# Reading a Mixed Surface: Helix Edits Against a DUF4873 Domain

The target is a DUF4873 domain-containing protein from Actinomycetes, and the binder is a 65-residue helical miniprotein. The site poses a mixed chemical problem. Greasy side chains lie beside polar ones on neighbouring strands, positive charge sits close by, and the flanking loops add both acids and an exposed aromatic ring. A good binder helix must bury carbon against the greasy parts while giving each charge a suitable partner. Everything below, structures and outcomes alike, is computed; no binding has been measured.

Target sequence: MSDHEPAHDHDDDAGGYTGPATITVGGRRPVEANVQLIGHFDPIAGRYQWQGRIRGLKAVSDPADPPVAEGTEVRISTPHGAGEGTLSAEDAFGGHVVRGVSAPPFAQLPDDVDR

Starting binder sequence: SRAYRISLLNELKVLKHLFKWVFEDFIKAVKATSSKETIKELIKAFEGEEKKYQALINEVEKKLN

On the target, Leu37, Ile38 and Val97 supply strand hydrophobics, Arg53 and Arg55 the positive charge, and Asp42, Pro43, Ile44 and Phe93 the loop features. In the starting model, the binder meets them with its first helix. Binder positions named below lie in that helix unless stated otherwise. Each variant is compared with the baseline, the best design so far.

## Variant 1: His17Phe/Val22Ile/Phe23Tyr

Under the His17Phe/Val22Ile/Phe23Tyr variant, interaction with the target is predicted to be strongly disfavoured. The baseline stays as it was. There, His17 rests on the target's Ile38 and Val22 on Arg53 and Phe93, while Phe23 has no lasting contact. The variant's modelled pose is too uncertain to show what the new side chains do, so the cause stays open.

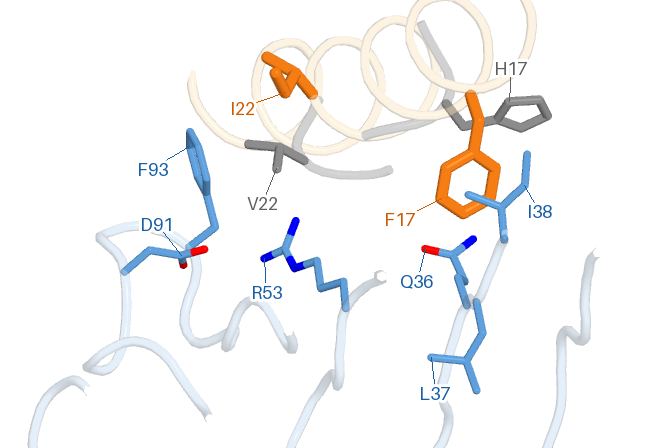
Binder edits His17Phe and Val22Ile near target Ile38, Arg53 and Phe93, with old side chains in gray, new ones in orange and target residues in blue. Each close-up shows one of several predicted models, with close polar atoms joined by dashes; some don't hold up in repeat predictions, and the text doesn't count them.

## Variant 2: Val14Tyr/Lys28Tyr/Asn65Gln

Note on Val14Tyr/Lys28Tyr/Asn65Gln: predicted binding goes down, and the baseline is kept. Val14 sits on target Gln51; Tyr14 keeps that contact and adds Ile38. Lys28 lies near Arg55, a like-charge pairing that Tyr28 removes. Residue 65, in the terminal loop, touches nothing before or after. Elsewhere, Leu18 trades Gly52 for Val97 and Trp21 loses Leu37. The larger Tyr14 may disturb its neighbours, though the edits came together.

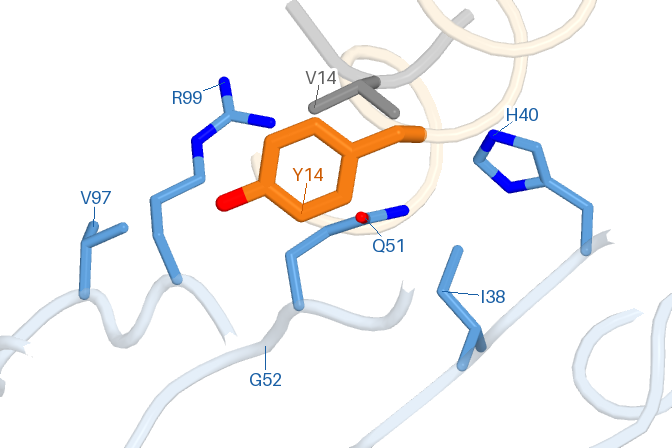
Binder edit Val14Tyr near target Ile38, Gln51, Gly52 and Val97.

## Variant 3: Asn10His/His17Leu

If we introduce Asn10His/His17Leu, what we will see, according to the model, is looser binding. The baseline does not change. Both new side chains keep the old contacts: position 10 with target His40, position 17 with Ile38. The variant even gains a salt bridge from binder Arg2 to Asp114, and Trp21 reaches Gly52 and Arg53. The contacts therefore do not explain the loss, a reminder that a longer contact list is not always a better interface.

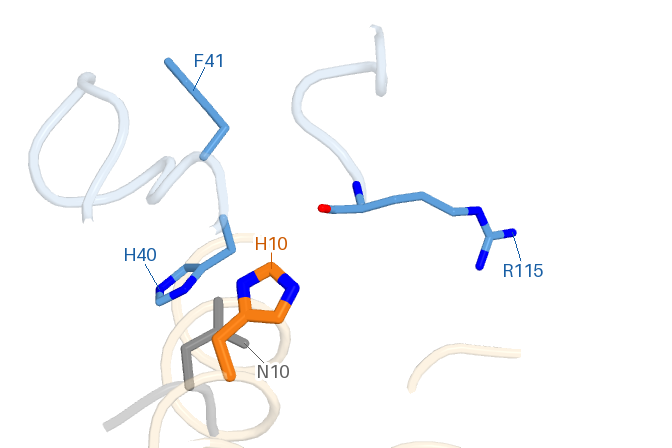
Binder edit Asn10His near target His40, Phe41 and Arg115.

## Variant 4: Ile6Lys/Trp21Tyr/Val22Asn

Under the Ile6Lys/Trp21Tyr/Val22Asn variant, interaction with the target is expected to be heavily disfavoured, so the baseline stands. Before the edits, Ile6 covers target Pro43, Trp21 spans Gln36, Leu37 and Ile38, and Val22 lies against Arg53 and Phe93. Afterwards no reliable pose emerges. A likely reason is that all three edits give up greasy surface at once, two of them for distinctly polar groups.

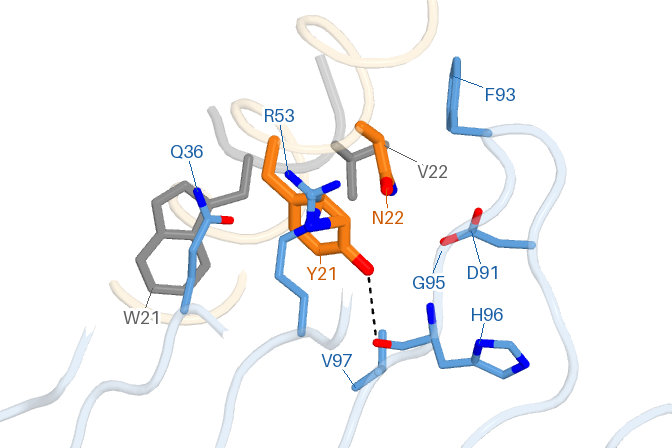
Binder edits Trp21Tyr and Val22Asn near target Gln36, Arg53 and Phe93.

## Variant 5: Glu11Arg/Leu64Lys

Note on Glu11Arg/Leu64Lys: predicted binding stays about put. The variant is not adopted. Glu11 only grazes target Gln49, and Arg11 finds no steady partner. Position 64, in the second helix, has no target contact with either residue. Tyr4 and Ser7 both gain contact with Ile44, without a visible payoff. Edits at the margin of an interface plausibly have little to change.

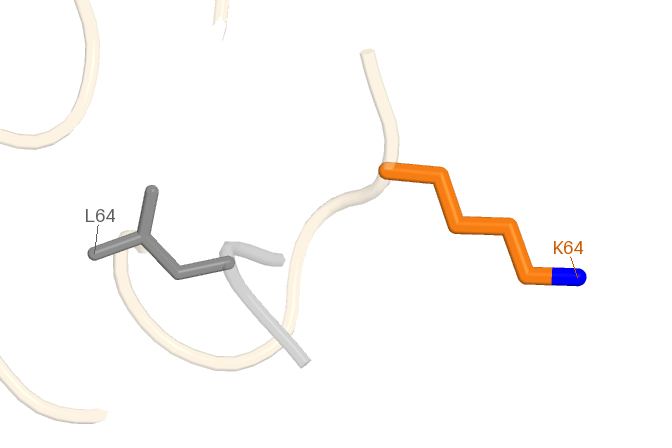
Binder edit Leu64Lys, with the old binder laid onto the new pose and no target residue close enough to be drawn.

## Variant 6: Ser7Arg/Leu56Met

If we introduce Ser7Arg/Leu56Met, what we will see is plainly tighter binding, as predicted. This variant becomes the new baseline. Ser7 makes a hydrogen bond to target Asp42; Arg7 replaces it with a salt bridge and also lies against Ile44. Position 56, in the second helix, has no target contact before or after. Opposite charge at Asp42 is the likelier source of the gain, but the two edits were not separated.

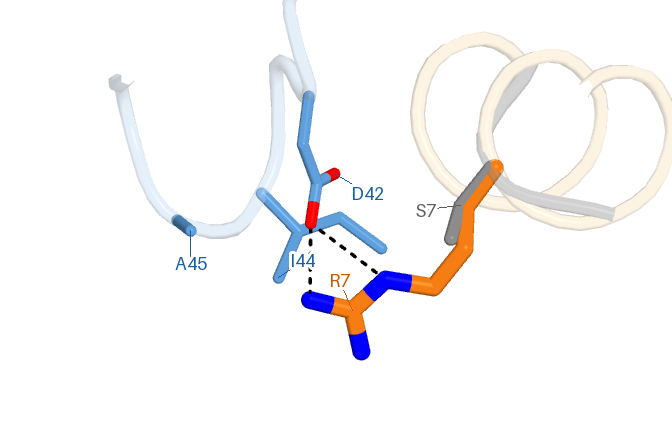
Binder edit Ser7Arg near target Asp42, Ile44 and Ala45, with the old binder laid onto the new pose.

## Variant 7: Asn10Trp/Leu18Ser

Under the Asn10Trp/Leu18Ser variant, interaction with the target is predicted to be strongly disfavoured. The baseline remains. Asn10 touches only His40, whereas Trp10 spreads over Ile38, Gly39, His40 and Gln51. Leu18 covers Gly52; Ser18 merely brushes Arg53. The whole pose shifts: Trp21 leaves Leu37 and Ile38 for Arg53 and Arg55, Val22 loses Arg53, and Glu24 gains a salt bridge with Arg55. The bulk of Trp10 may push the helix out of its former seat.

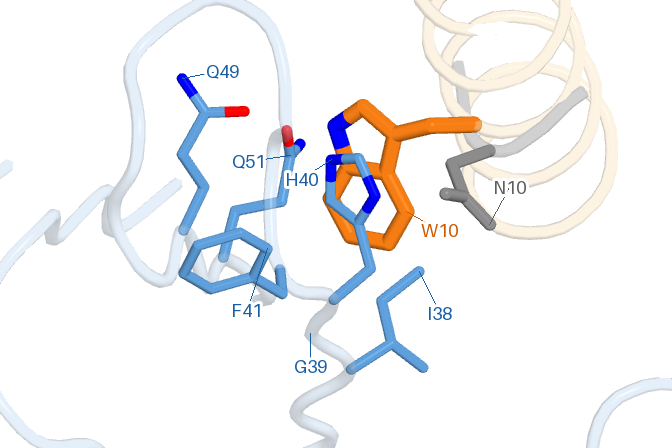
Binder edit Asn10Trp near target Ile38, Gly39, His40 and Gln51.

## Variant 8: Arg7His/Glu24Gln

Note on Arg7His/Glu24Gln: predicted binding goes down, and the baseline holds. Arg7 has its salt bridge with target Asp42 and its contact with Ile44. His7 still touches both, but with a hydrogen bond in place of the salt bridge. Position 24 grazes Gln36 either way. The weaker charge pairing at Asp42 is a reasonable suspect.

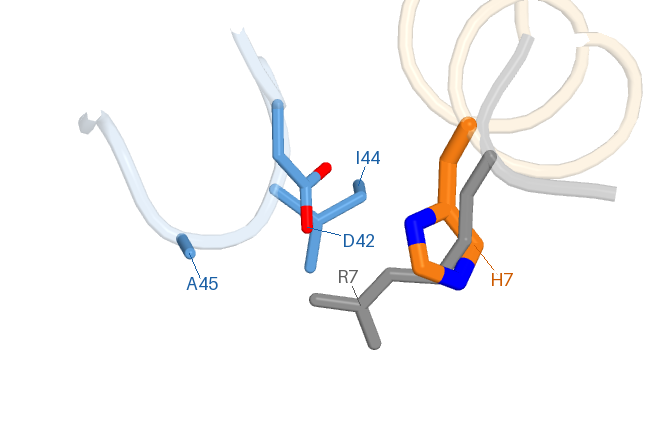
Binder edit Arg7His near target Asp42, Ile44 and Ala45.

## Variant 9: Lys13Arg/Val14Ile/Phe26Ile

If we introduce Lys13Arg/Val14Ile/Phe26Ile, what we will see is much looser binding, by the model's estimate. The baseline is unchanged. Position 13 has no steady contact with either residue. Ile14 keeps target Gln51 and adds Ile38 and His40, while Ile26 still meets Phe93. Trp21 gains Gly52 and a hydrogen bond from its backbone to Arg55, and Glu24 a salt bridge with Arg55. One candidate cause is the loss of an aromatic ring opposite Phe93; the contact list alone would not foretell this result.

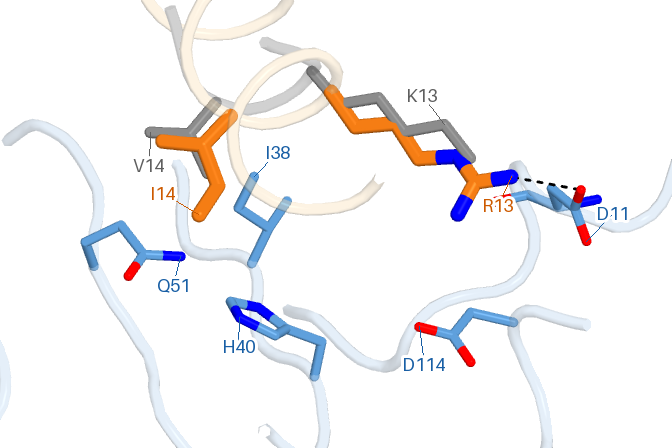
Binder edits Val14Ile and Lys13Arg near target Ile38, His40, Gln51 and Asp114.

## Variant 10: Ile6Val/Asp25Tyr/Glu61Tyr

Under the Ile6Val/Asp25Tyr/Glu61Tyr variant, interaction with the target is expected to be severely disfavoured, and the baseline carries on. Ile6 covers target Pro43, and Asp25 forms salt bridges with Arg53 and Arg55. Glu61, in the second helix, touches nothing on the target. The variant's pose cannot be trusted in detail. Removing the one acid that pairs with both arginines is the most evident chemical loss.

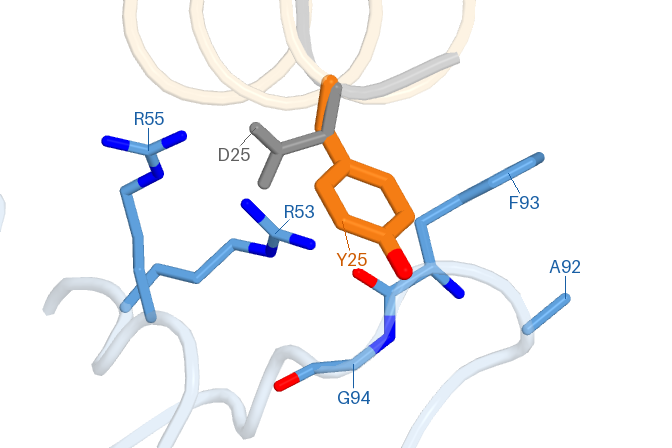
Binder edit Asp25Tyr near target Arg53, Arg55 and Phe93, with the variant laid onto the earlier design's pose.

## Variant 11: Arg7Tyr/Lys13Arg/Val22Ile

Note on Arg7Tyr/Lys13Arg/Val22Ile: predicted binding goes down a long way. The baseline is retained. Tyr7 has only glancing contact with target Asp42 and Ile44, where Arg7 has a salt bridge and firm packing. Position 13 stays without a partner, and Ile22 keeps Val22's contacts with Arg53 and Phe93. The visible loss is thus at position 7, where tyrosine cannot supply arginine's positive charge.

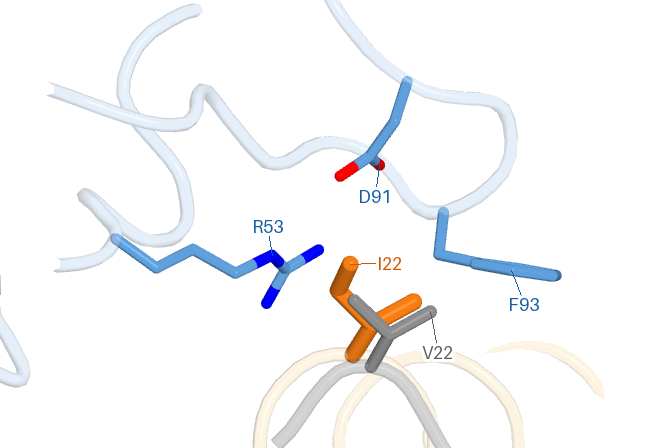
Binder edit Val22Ile near target Arg53, Asp91 and Phe93.

## Variant 12: Arg7His/Lys28Arg

If we introduce Arg7His/Lys28Arg, what we will see is looser binding, again as a prediction. The baseline stays in place. His7 has a hydrogen bond to target Asp42 and still lies against Ile44, but the salt bridge is gone. Arg28, like Lys28, sits near the like-charged Arg55, so that repulsion is not relieved. The change at Asp42 again offers the simplest explanation.

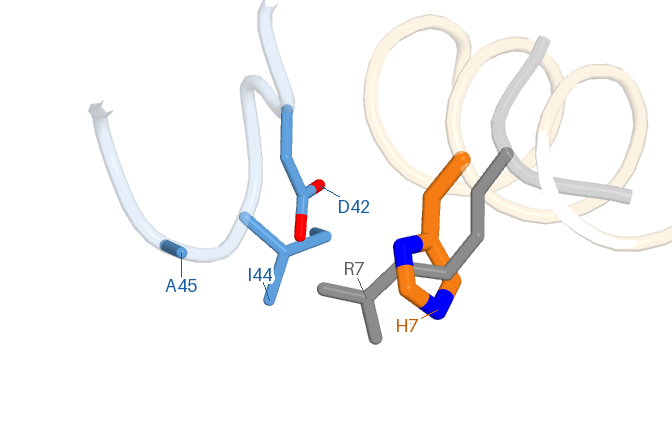
Binder edit Arg7His, made alongside Lys28Arg, near target Asp42, Ile44 and Ala45.

## Variant 13: Asp25Asn/Phe26Gln/Ala29Asn

Under the Asp25Asn/Phe26Gln/Ala29Asn variant, interaction with the target is predicted to be strongly disfavoured. The baseline is not replaced. Asp25 bridges target Arg53 and Arg55, Phe26 lies on Phe93, and Ala29 just reaches that same ring. No dependable pose is found for the variant. Asparagine is close to aspartate in size but has no charge, and glutamine is a poor greasy partner for Phe93; either could matter.

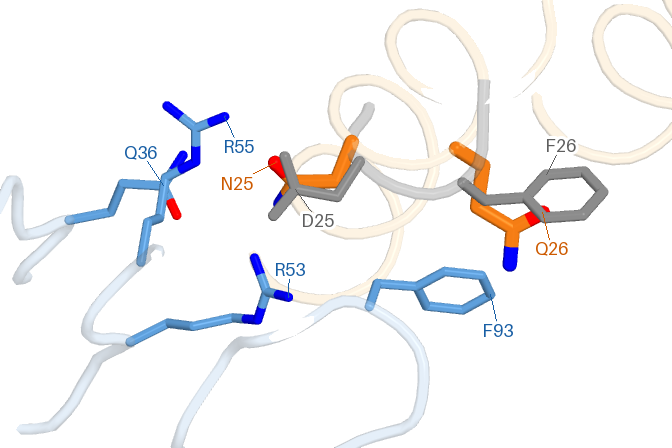
Binder edits Asp25Asn and Phe26Gln near target Arg53, Arg55 and Phe93, with the variant laid onto the earlier design's pose.

## Variant 14: Arg7Ser/His17Ser/Val22Thr

Note on Arg7Ser/His17Ser/Val22Thr: predicted binding goes down sharply, and the baseline survives. Ser7 keeps a hydrogen bond to target Asp42 and contact with Ile44 but gives up the salt bridge. Ser17 barely reaches Ile38, which His17 covers well. Thr22 holds Phe93 and loses Arg53. Three smaller or more polar side chains thin the interface together, which probably explains the size of the drop.

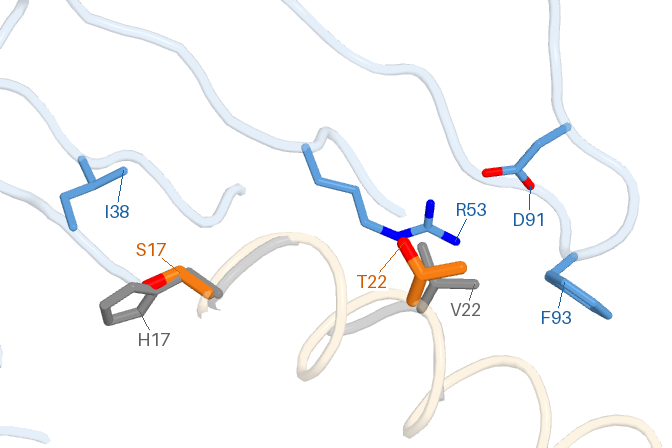
Binder edits Val22Thr and His17Ser near target Ile38, Arg53 and Phe93.

## Variant 15: Val14Ser/Leu18Thr/Trp21Tyr

If we introduce Val14Ser/Leu18Thr/Trp21Tyr, what we will see is looser binding, the model predicts. The baseline is kept. Ser14 makes a hydrogen bond to target Gln51, where Val14 only packs. Binder Thr18 loses Gly52 and brushes Arg53. Tyr21 keeps Gln36, gives up Leu37 and Ile38, and meets the target's own Thr18; its backbone bonds to Arg55. The pose shifts, with Asn10 bonding to the backbone of Phe41 and His17 reaching Gln36 and Leu37. Lost greasy cover at positions 18 and 21 may outweigh these gains.

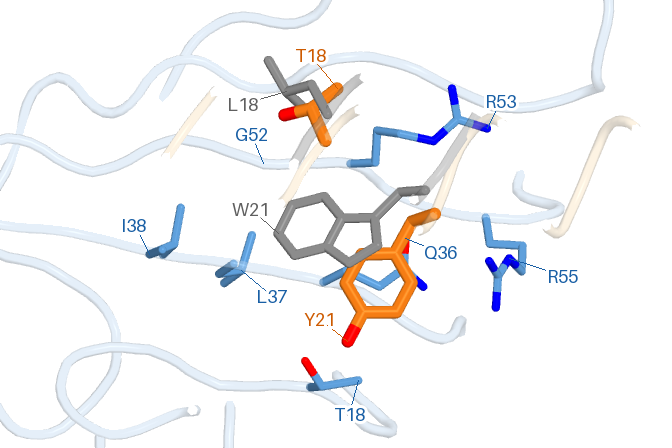
Binder edits Trp21Tyr and Leu18Thr near target Thr18, Gln36, Ile38, Gly52 and Arg53.

## Variant 16: Glu24Asp/Asp25Asn

Under the Glu24Asp/Asp25Asn variant, interaction with the target is expected to be greatly disfavoured, leaving the baseline as it is. Glu24 only skims target Gln36, while Asp25 holds salt bridges with Arg53 and Arg55. The new pose is unreliable. Both edits are small in size, so the lost charge at position 25 is the likelier problem, though not an isolated one.

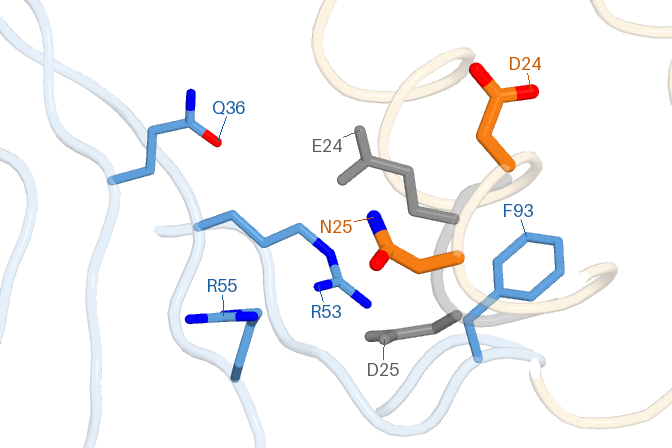
Binder edits Asp25Asn and Glu24Asp near target Gln36, Arg53 and Arg55.

## Variant 17: Ala3Arg/Val14Ser/Glu61Ile

Note on Ala3Arg/Val14Ser/Glu61Ile: predicted binding goes up by a large margin. This variant is the new baseline. Arg3 still lies on target Pro43, as Ala3 does, and Ser14 still touches Gln51. Position 61, in the second helix, stays clear of the target. Leu18 gains Val97, while Trp21 gains Arg53 through both packing and a backbone hydrogen bond. A small polar residue beside Gln51 may let the helix settle more closely, but nothing here separates the three edits.

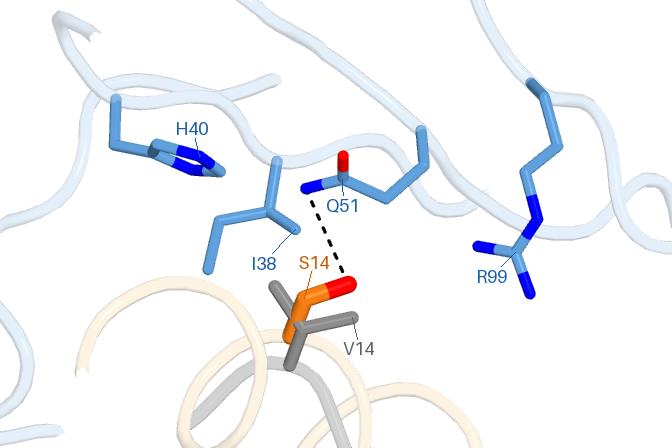
Binder edit Val14Ser near target Ile38, His40 and Gln51.

## Variant 18: Ser14Asp/Asp25Thr/Phe46Met

If we introduce Ser14Asp/Asp25Thr/Phe46Met, what we will see is far looser binding, in prediction. The baseline does not move. Ser14 contacts target Gln51, Asp25 bridges Arg53 and Arg55, and Phe46, in the second helix, lies on Phe93. The variant has no trustworthy pose. Threonine cannot replace aspartate's charge opposite two arginines, a plausible cause among three.

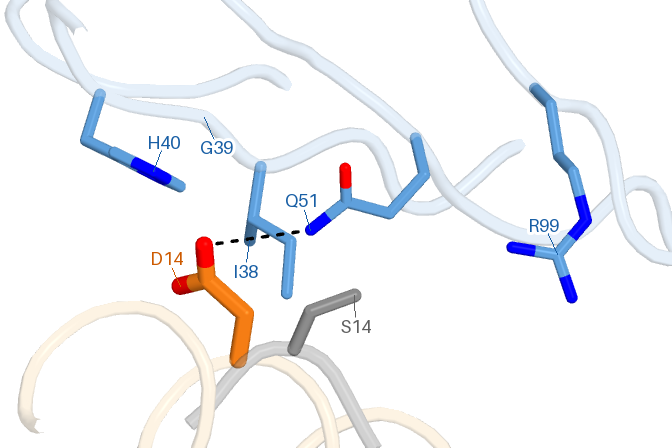
Binder edit Ser14Asp near target Ile38, His40 and Gln51.

## Variant 19: Arg3Ala/Arg7His/Lys28Arg

Under the Arg3Ala/Arg7His/Lys28Arg variant, interaction with the target is predicted to be more or less unaffected. The baseline is not updated. Ala3 keeps the contact with target Pro43. His7 swaps the salt bridge with Asp42 for a hydrogen bond and still meets Ile44, and Arg28 remains near Arg55. The contacts do not show why His7 costs so little here; perhaps losing Arg3's positive charge offsets it.

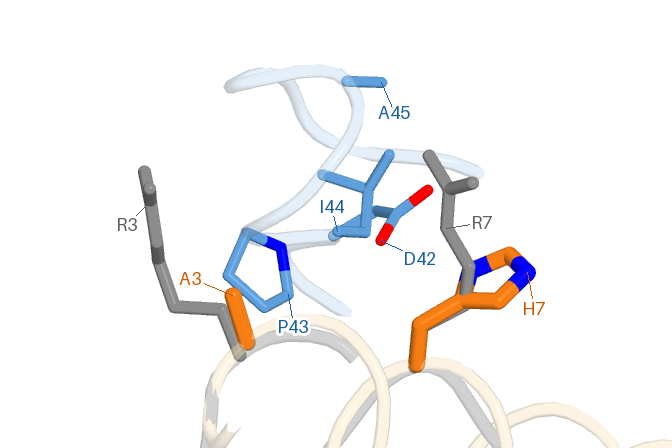
Binder edits Arg7His and Arg3Ala near target Asp42, Pro43 and Ile44.

## The design that stands

The best design overall is the one from Ala3Arg/Val14Ser/Glu61Ile, which also carries Ser7Arg/Leu56Met. It is predicted to bind far better than the starting design, and its modelled interface is confident.

Best binder sequence: SRRYRIRLLNELKSLKHLFKWVFEDFIKAVKATSSKETIKELIKAFEGEEKKYQAMINEVIKKLN

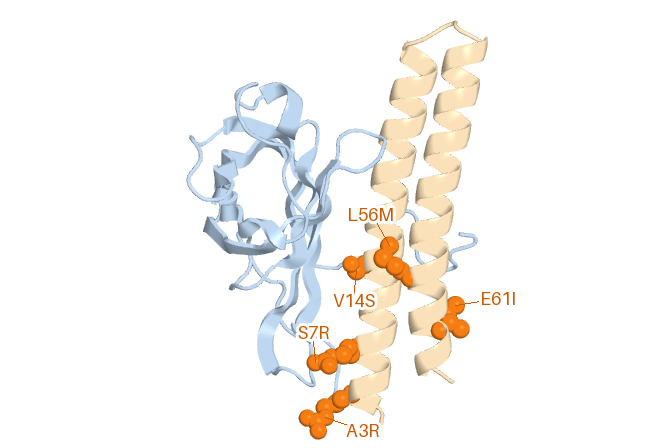
The whole complex, with the target in pale blue, the binder in pale orange and the side chains that differ from the start as orange spheres.

## What this target wants from a binder

The predictions favor an acid at position 25, facing target Arg53 and Arg55. Asparagine, tyrosine and threonine there all came with large predicted losses, though always beside other edits. At position 7 they favor arginine, which pairs with Asp42 and covers Ile44. Serine, tyrosine and histidine fared worse in most combinations, yet histidine once came out level, so the preference is not absolute.

Between these charges the helix needs greasy and aromatic cover: Ile6 on Pro43, Leu18 on Gly52 and Val97, Trp21 across Gln36, Leu37 and Ile38, Val22 on Arg53 and Phe93, and Phe26 on Phe93. Every replacement tried at these positions sat in a losing combination, even mild ones such as Val22Ile. From the second helix, Ala45 and Phe46 add cover on Phe93, while Glu49 bonds to the backbone of Ala92 despite lying near the like-charged Asp91.

Some positions reward restraint. Asn10 and His17 are best left alone on this evidence, since larger, smaller and greasier substitutes all accompanied losses. Position 14 seems to suit a small polar serine, but only with Leu18 and Trp21 intact; tyrosine, isoleucine and aspartate all appeared in losing sets. Arg3 is less certain, as removing it alongside two other edits cost nothing clear. Lys28 near Arg55 remains an unsolved like-charge pairing: arginine keeps the problem, and tyrosine removed it only within a losing set.

What to avoid, then, is uncharged residues opposite the arginines, polar ones over the greasy strand, and bulk that shifts the helix. New contacts alone are a poor guide, because several variants gained them and were still predicted to bind less well.